Biochemist: The target is an HNH endonuclease family protein from Corkvirinae, possibly a single domain: MDRLEDYLVYDVSSPTGLRWAAHPSRNVRVGDVAMRSMRGGYYSGEFRGKKLRAHRVVYYLVHGVWPTQIDHIDGVRTNNNVLNLRPVSPNENQHNRKARGTQYRRGKWQAKITVGGKVIALGTYPTEADAHAAYLAAKKQHHPTAPERCYDTTRGLATPRETPSSRSEA

The starting design is a 71-residue minibinder: MIIDYEEFRKALITATKELMEKIKEEALKAGYLGIYPFQDKKTGEYYALALNKNKGKIVKISKEEAERILQ

Backbone model:
């Protein structure tokens, strides 16, 4: 039986959140970082001919169920710590993507912001976290009345610091 | 009984495969997800304990694999 949990394990020390716990092929060692490909800014890989996003596999291995769609609470698509993953509806997820201000391109992360209908380039960074921080700093300078989600990626509408939303509770 | 995390880490140092098979269930109940290499102190063989939500397993690994996981 070729189940994901027989071959993969969630591990917070992994850059993708995943490590191999068996040998899916002769070139893979136990403990290797799994799903290291990058597609659309998400860690990705292949298992038994199926293409999978690492964050969805992380959610499955930790919670035992497949989610519909997943939002990265802090706005960093490469941060697959399971506490950073929240199931969302397709409409909510699409809205959150439009508000993000960062784009993966050619192995690096571009940050940009739209002000008065014009796109302002904020730089190219080696990590999404750096690009996102640049976006948030620029957003505070140019959009003082922007929705709270755009200011604080660690808050998310579903992640209360001292409010009632409960999805980030373990 | 639920083993605390420090006792769990110490058990990995003194491990045999038999002990870790018993510890596996306690670590799973405690939610210590991840992969944990250990060397069986009776045989010298290397293993990894892999824990997911509903499944723990012990897989035999090489010394090289164990060293890479620890680094």
């Amino acid at each position: 039986m070729d189940r994901l949990e027989d071959y993969l394990v969630y591990d917070v020390s992994s850059p993708t959140g995943l490590r191999w716990a068996a040998h899916p092929s002769r070139n893979v060692r136990v403990g290797d970082v799994a799903m290291r490909s990058m597609r659309g800014g998400y860690y990705s890989g292949e298992f038994r001919g199926k293409k999978l996003r690492a964050h969805r596999v992380v959610y499955y291995l930790v919670h035992g169920v497949w989610p519909t769609q997943i939002d990265h609470i802090d706005g960093v698509r490469t941060n697959n710590n399971v506490l950073n993953l929240r199931p969302v509806s397709p409409n909510e997820n699409q809205h959150n993507r439009k508000a993000r201000g960062t784009q993966y391109r050619r192995g690096k992360w571009q940050a940009k912001i739209t002000v008065g209908g014009k796109v302002i380039a904020l730089g190219t960074y080696p990590t999404e976290a750096d690009a996102h921080a640049a976006y948030l700093a620029a957003k505070k300078q140019h959009h003082p009345t922007a929705p709270e989600r755009c200011y604080d990626t660690t808050r998310g509408l579903a992640t209360p610091r001292e409010t009632p939303s409960s999805r980030s509770e373990a | 009984m639920i083993i605390d995390y420090e006792e769990f880490r110490k058990a990995l140092i003194t491990a045999t495969k038999e002990l870790m098979e018993k510890i596996k269930e306690e670590a799973l109940k405690a939610g210590y997800l991840g992969i944990y290499p250990f060397q069986d102190k009776k045989t010298g063989e290397y293993y990894a304990l892999a824990l997911n939500k509903n499944k723990g397993k012990i897989v035999k690994i090489s010394k090289e694999e164990a060293e890479r996981i620890l680094q």

Where do they meet?

Structural biologist: The binder's strands lie against the target strand carrying Val9 and Tyr10, and its third helix covers the target loop from His23 to Asp32. All structures and outcomes here are computed, not measured.

Biochemist: What does the first step, K55Q/E65I, do?

Structural biologist: Predicted affinity falls sharply, leaving no reliable pose. Binder Lys55 starts out salt-bridged to target Asp6, and Glu65, in helix 3, hydrogen-bonds to target His23 and the Val30 backbone. Glutamine lacks the charge, and isoleucine's side chain cannot hydrogen-bond.

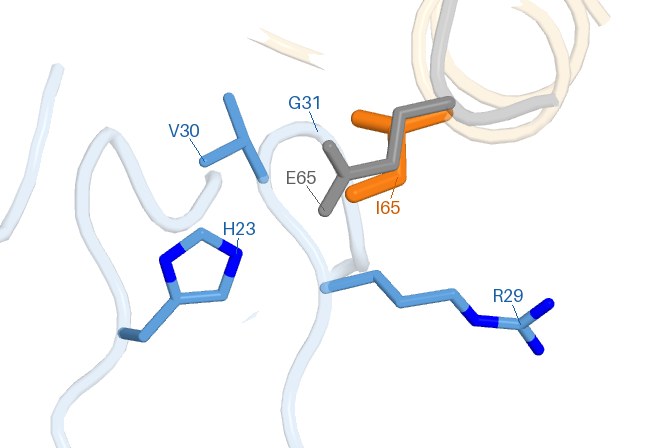
E65I overlaid on the earlier pose near target His23, Arg29 and Val30, with the old side chain gray, the new orange and the target blue. These views use one predicted model apiece and draw its polar contacts as dashes; the text goes by what most predictions agree on, which may be fewer bonds.

Biochemist: And N52H/E65S?

Structural biologist: A large predicted loss, again without a trustworthy pose. Asn52, on binder strand 3, hydrogen-bonds to the target backbone at Glu5, Leu8 and Tyr10. A histidine ring may not fit that arrangement, and serine may be too short to replace Glu65.

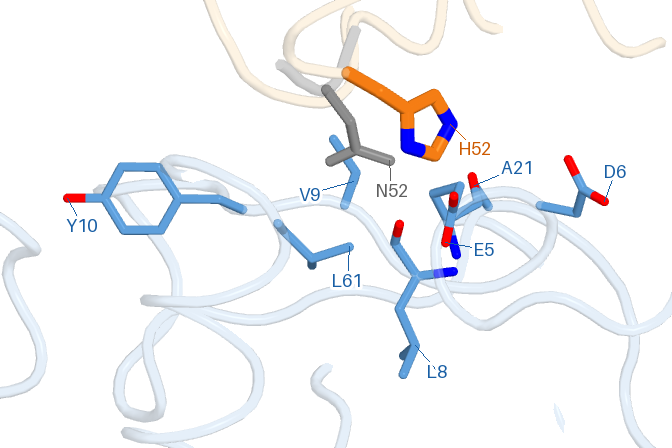
N52H near target Glu5, Leu8 and Tyr10.

Biochemist: What about L33A/N52K?

Structural biologist: The modelled interaction gets much weaker, and the placement is uncertain. The binder's loop residue Leu33 rests against target Tyr10 and Val62. Alanine offers less hydrophobic surface, while lysine cannot copy asparagine's compact amide.

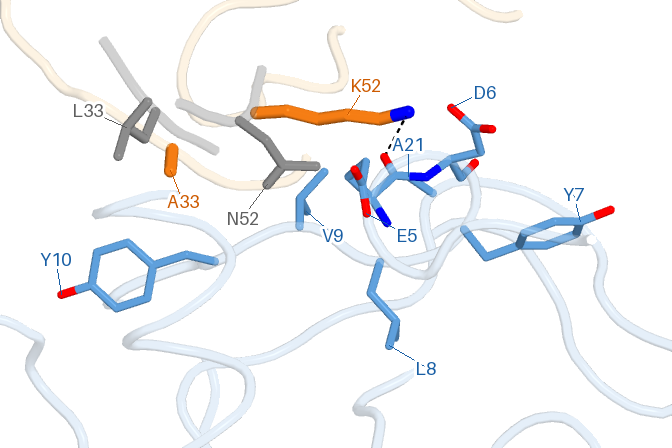
N52K and L33A with target Glu5, Leu8 and Tyr10.

Biochemist: How does L51Y/K53S fare?

Structural biologist: It is computed to be very unfavorable, with no dependable pose. Binder Leu51 only grazes target Val9, while Lys53 lies against target Val62 and forms a backbone hydrogen bond with Leu61. Tyrosine's bulk or serine's shortness could be responsible.

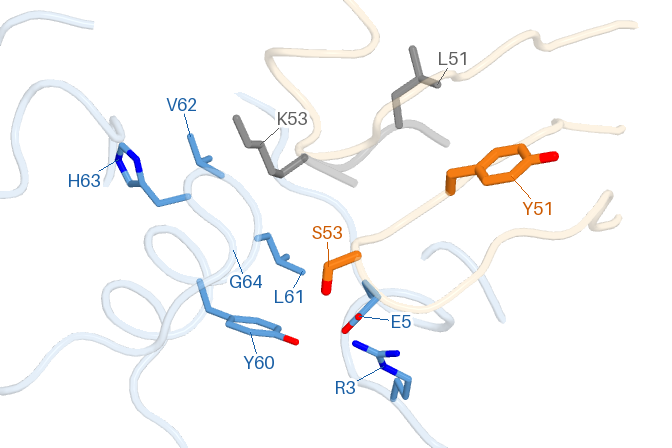
K53S and L51Y overlaid on the earlier pose near target Leu61, Val62 and His63.

Biochemist: And L33I/I69E?

Structural biologist: Binding is predicted to weaken greatly, and no clear pose emerges. Isoleucine changes the branching at binder position 33. Glutamate puts a charge where Ile69, in helix 3, meets target Val30 and Gly31, plausibly a poor match for that nonpolar patch.

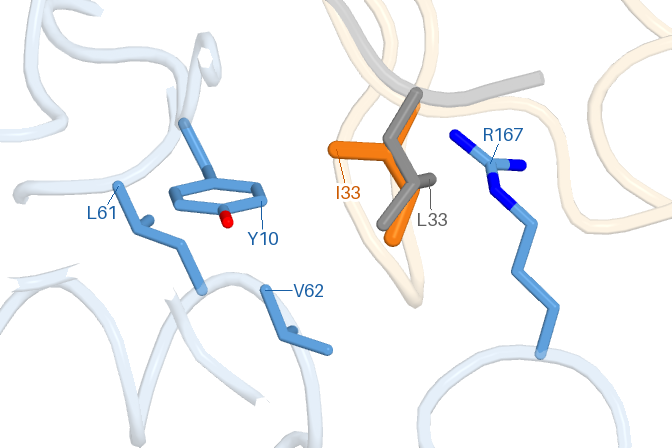
L33I beside target Tyr10, Leu61 and Val62.

Biochemist: What happens with N52K/E65I?

Structural biologist: Predicted affinity drops steeply, with no credible placement. Both of the binder's hydrogen-bonding clusters lose their original side chain, though their shares of the loss cannot be separated.

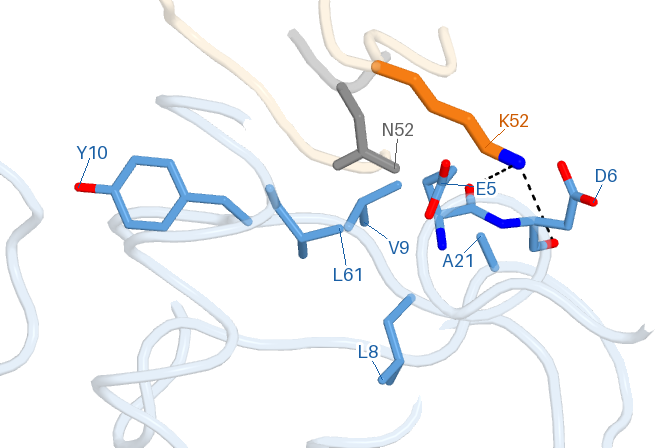
N52K near target Glu5, Leu8 and Tyr10.

Biochemist: And Y36F/A50V?

Structural biologist: A predicted gain, making this the current lead. On binder strand 3, Ala50 touches target Val9; valine also reaches Ala21, perhaps filling that hydrophobic space better. Position 36 has no consistent target contact either way. The pose shifts: binder Arg9 gains a salt bridge to target Asp11, while Asn52 loses its bond to Tyr10 and its Leu61 contact, and Lys53 its bond to Leu61. Neither swap can claim the credit alone.

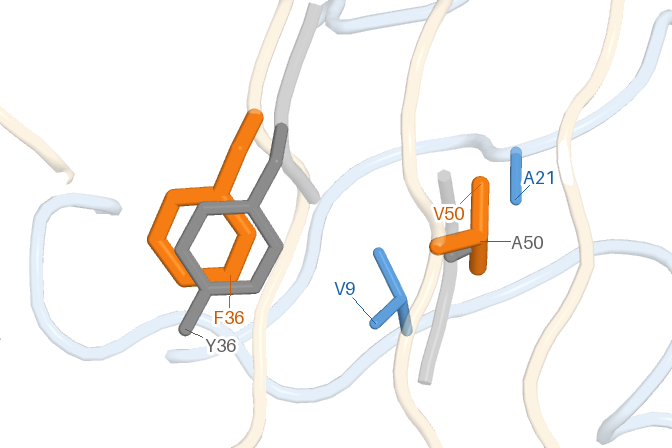
A50V and Y36F, with target Val9 and Ala21.

Biochemist: What does K53L/I61V do to that lead?

Structural biologist: It is predicted to weaken binding severely, leaving the pose unresolved. Binder Lys53 now sits against target Val62 and His63, and loop residue Ile61 against target Val30. Both replacements are smaller and may cover those surfaces less well.

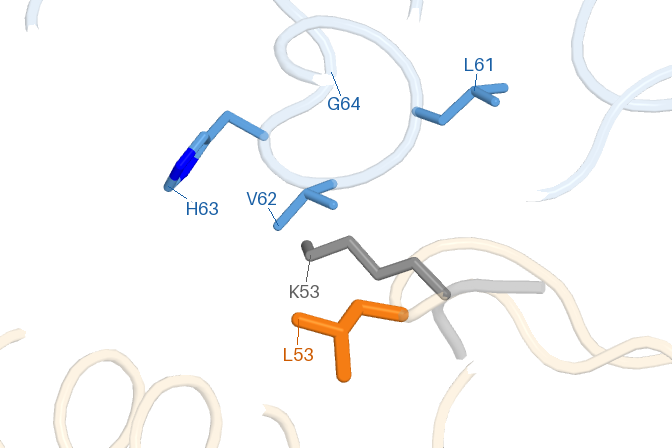
K53L near target Val62 and His63.

Biochemist: And I3V/F8L?

Structural biologist: Predicted affinity rises, so both swaps join the current lead. Neither position, in the binder's opening loop and first helix, steadily touches the target before or after. Binder Arg9 gains contact with target Val12, so the helix may settle differently, but the contacts do not really explain the gain.

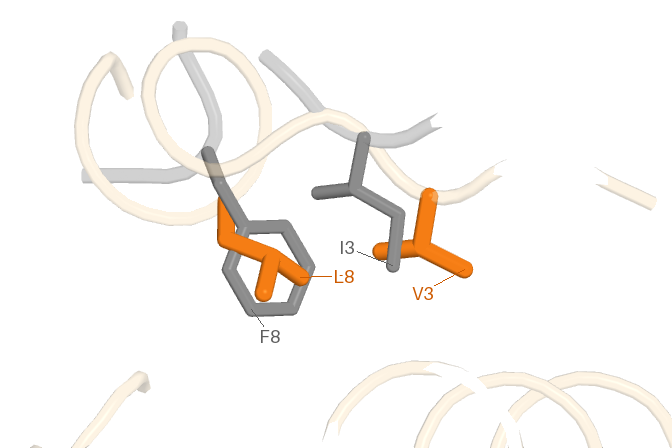
I3V and F8L, with no target residue close enough to draw.

Biochemist: How about R9K/I61Y?

Structural biologist: A large predicted loss, with no convincing pose. Lysine keeps the charge but may not reproduce binder Arg9's grip on target Asp11 and Val12. Tyrosine may be too bulky for Ile61's place against target Val30.

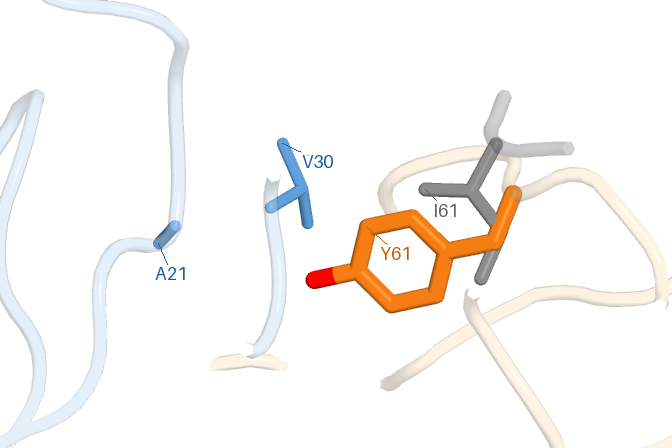
I61Y near target Ala21 and Val30.

Biochemist: And Y5M/L51V?

Structural biologist: The modelled interaction gets weaker. Tyr5, in binder helix 1, leans on target Val12, and methionine loses that contact. Position 51 still only brushes target Val9. The missing ring is a plausible cause, though valine could matter within the binder.

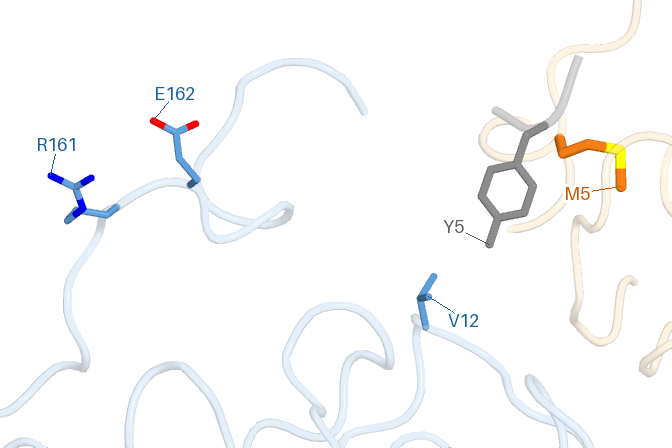
Y5M near target Val12.

Biochemist: What comes of R9L/E65K?

Structural biologist: Predicted affinity falls a long way. Binder Leu9 holds neither target Asp11 nor Val12. Lys65 still touches target Val30 and finds a salt bridge with Asp32, but gives up Arg29 and both hydrogen bonds. Binder Val50 also loses target Ala21. The new ion pair apparently cannot offset all that.

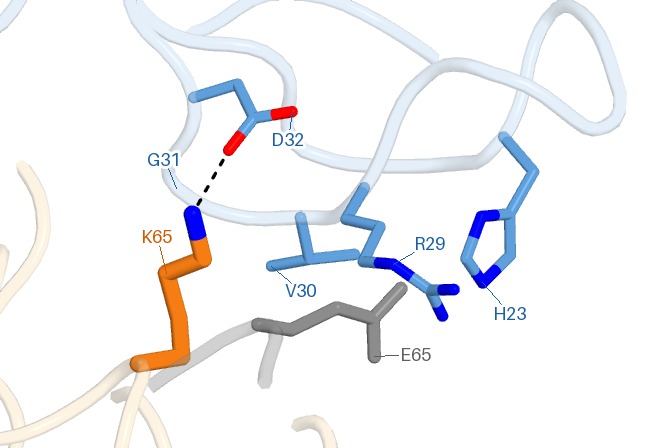
E65K among target His23, Arg29, Val30 and Asp32.

Biochemist: And K53M/E65Q?

Structural biologist: This is computed to be strongly unfavorable. Binder Met53 leaves target His63 for Glu5, Tyr60 and Leu61. Gln65 keeps the bond to the target's Val30 backbone but not to His23, suggesting the carboxylate matters. Despite new contacts elsewhere, binder Gly34 and Ile35 lose their backbone bonds to target Tyr10 and Asp11, loosening the strand pairing.

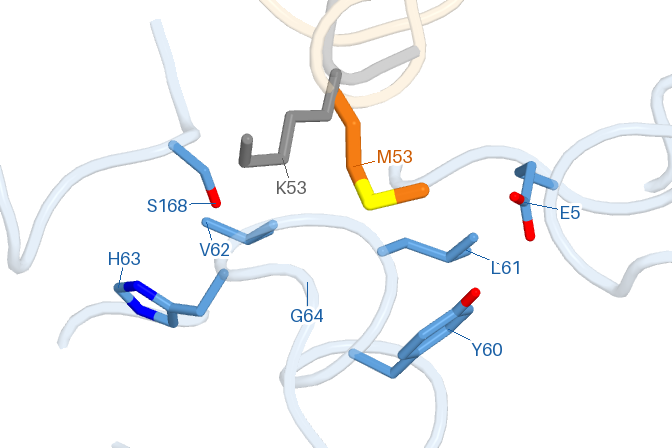
K53M near target Glu5, Tyr60, Leu61 and His63.

Biochemist: What about L33N/V50S?

Structural biologist: Binding is predicted to weaken markedly. Binder Asn33 keeps target Tyr10 but loses Val62, and Ser50 hardly reaches target Val9 and Ala21. Contacts with target Asp11, Val12 and His63 slip too. Smaller polar side chains seem ill suited to these hydrophobic spots.

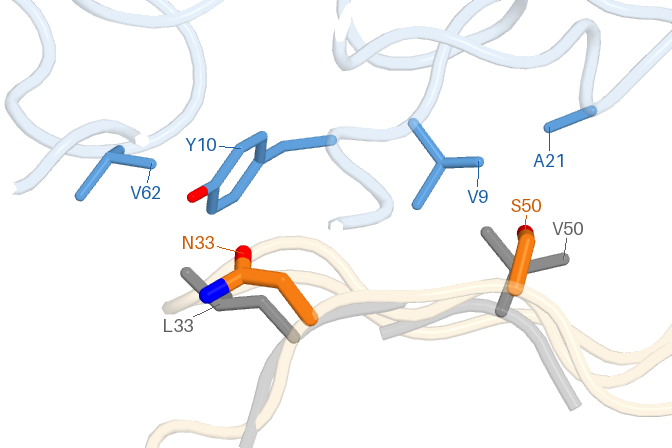
L33N and V50S with target Val9, Tyr10, Ala21 and Val62.

Biochemist: And E65Y/R68A?

Structural biologist: A heavy predicted loss, with no reliable pose. Tyrosine replaces the binder carboxylate facing target His23, and alanine cannot make binder Arg68's salt bridge to target Asp32. Either could undermine helix 3's hold.

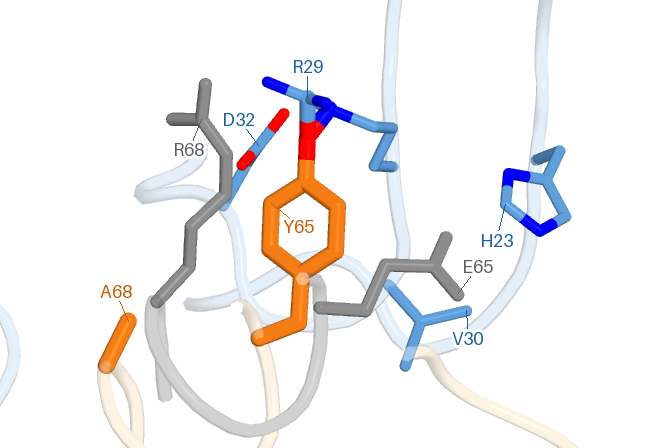
E65Y and R68A near target His23, Arg29, Val30 and Asp32.

Biochemist: Which design is best overall?

Structural biologist: The one carrying I3V/F8L/Y36F/A50V, with a large predicted gain over the start and a confidently modelled interface: MIVDYEELRKALITATKELMEKIKEEALKAGYLGIFPFQDKKTGEYYALVLNKNKGKIVKISKEEAERILQ

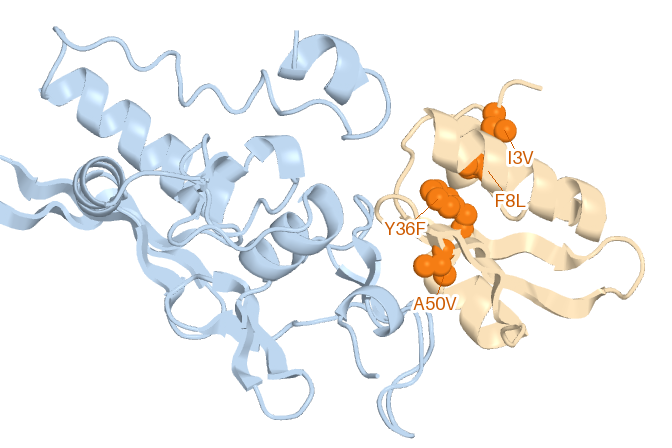
The final complex, target pale blue and binder pale orange, with changed side chains as orange spheres.

Biochemist: So what does this target want from a binder?

Structural biologist: The predictions favor backbone pairing from binder Gly34 and Ile35 to target Tyr10 and Asp11, flanked by hydrophobic side chains: Leu33 against target Tyr10 and Val62, and Val50 against Val9 and Ala21. Binder Ile61 and Ile69 cover target Val30 and Gly31, while Tyr5 covers Val12.

The favored polar anchors are the binder's Asn52 amide for the target backbone, its Glu65 carboxylate for His23 and Val30, and its Arg9 and Arg68 for Asp11 and Asp32, with Lys53 alongside target His63.

The predictions disfavor replacing Asn52 or Glu65, shrinking the hydrophobic contacts, or making them polar. Every step pairs two swaps, so these single-position preferences remain inferences.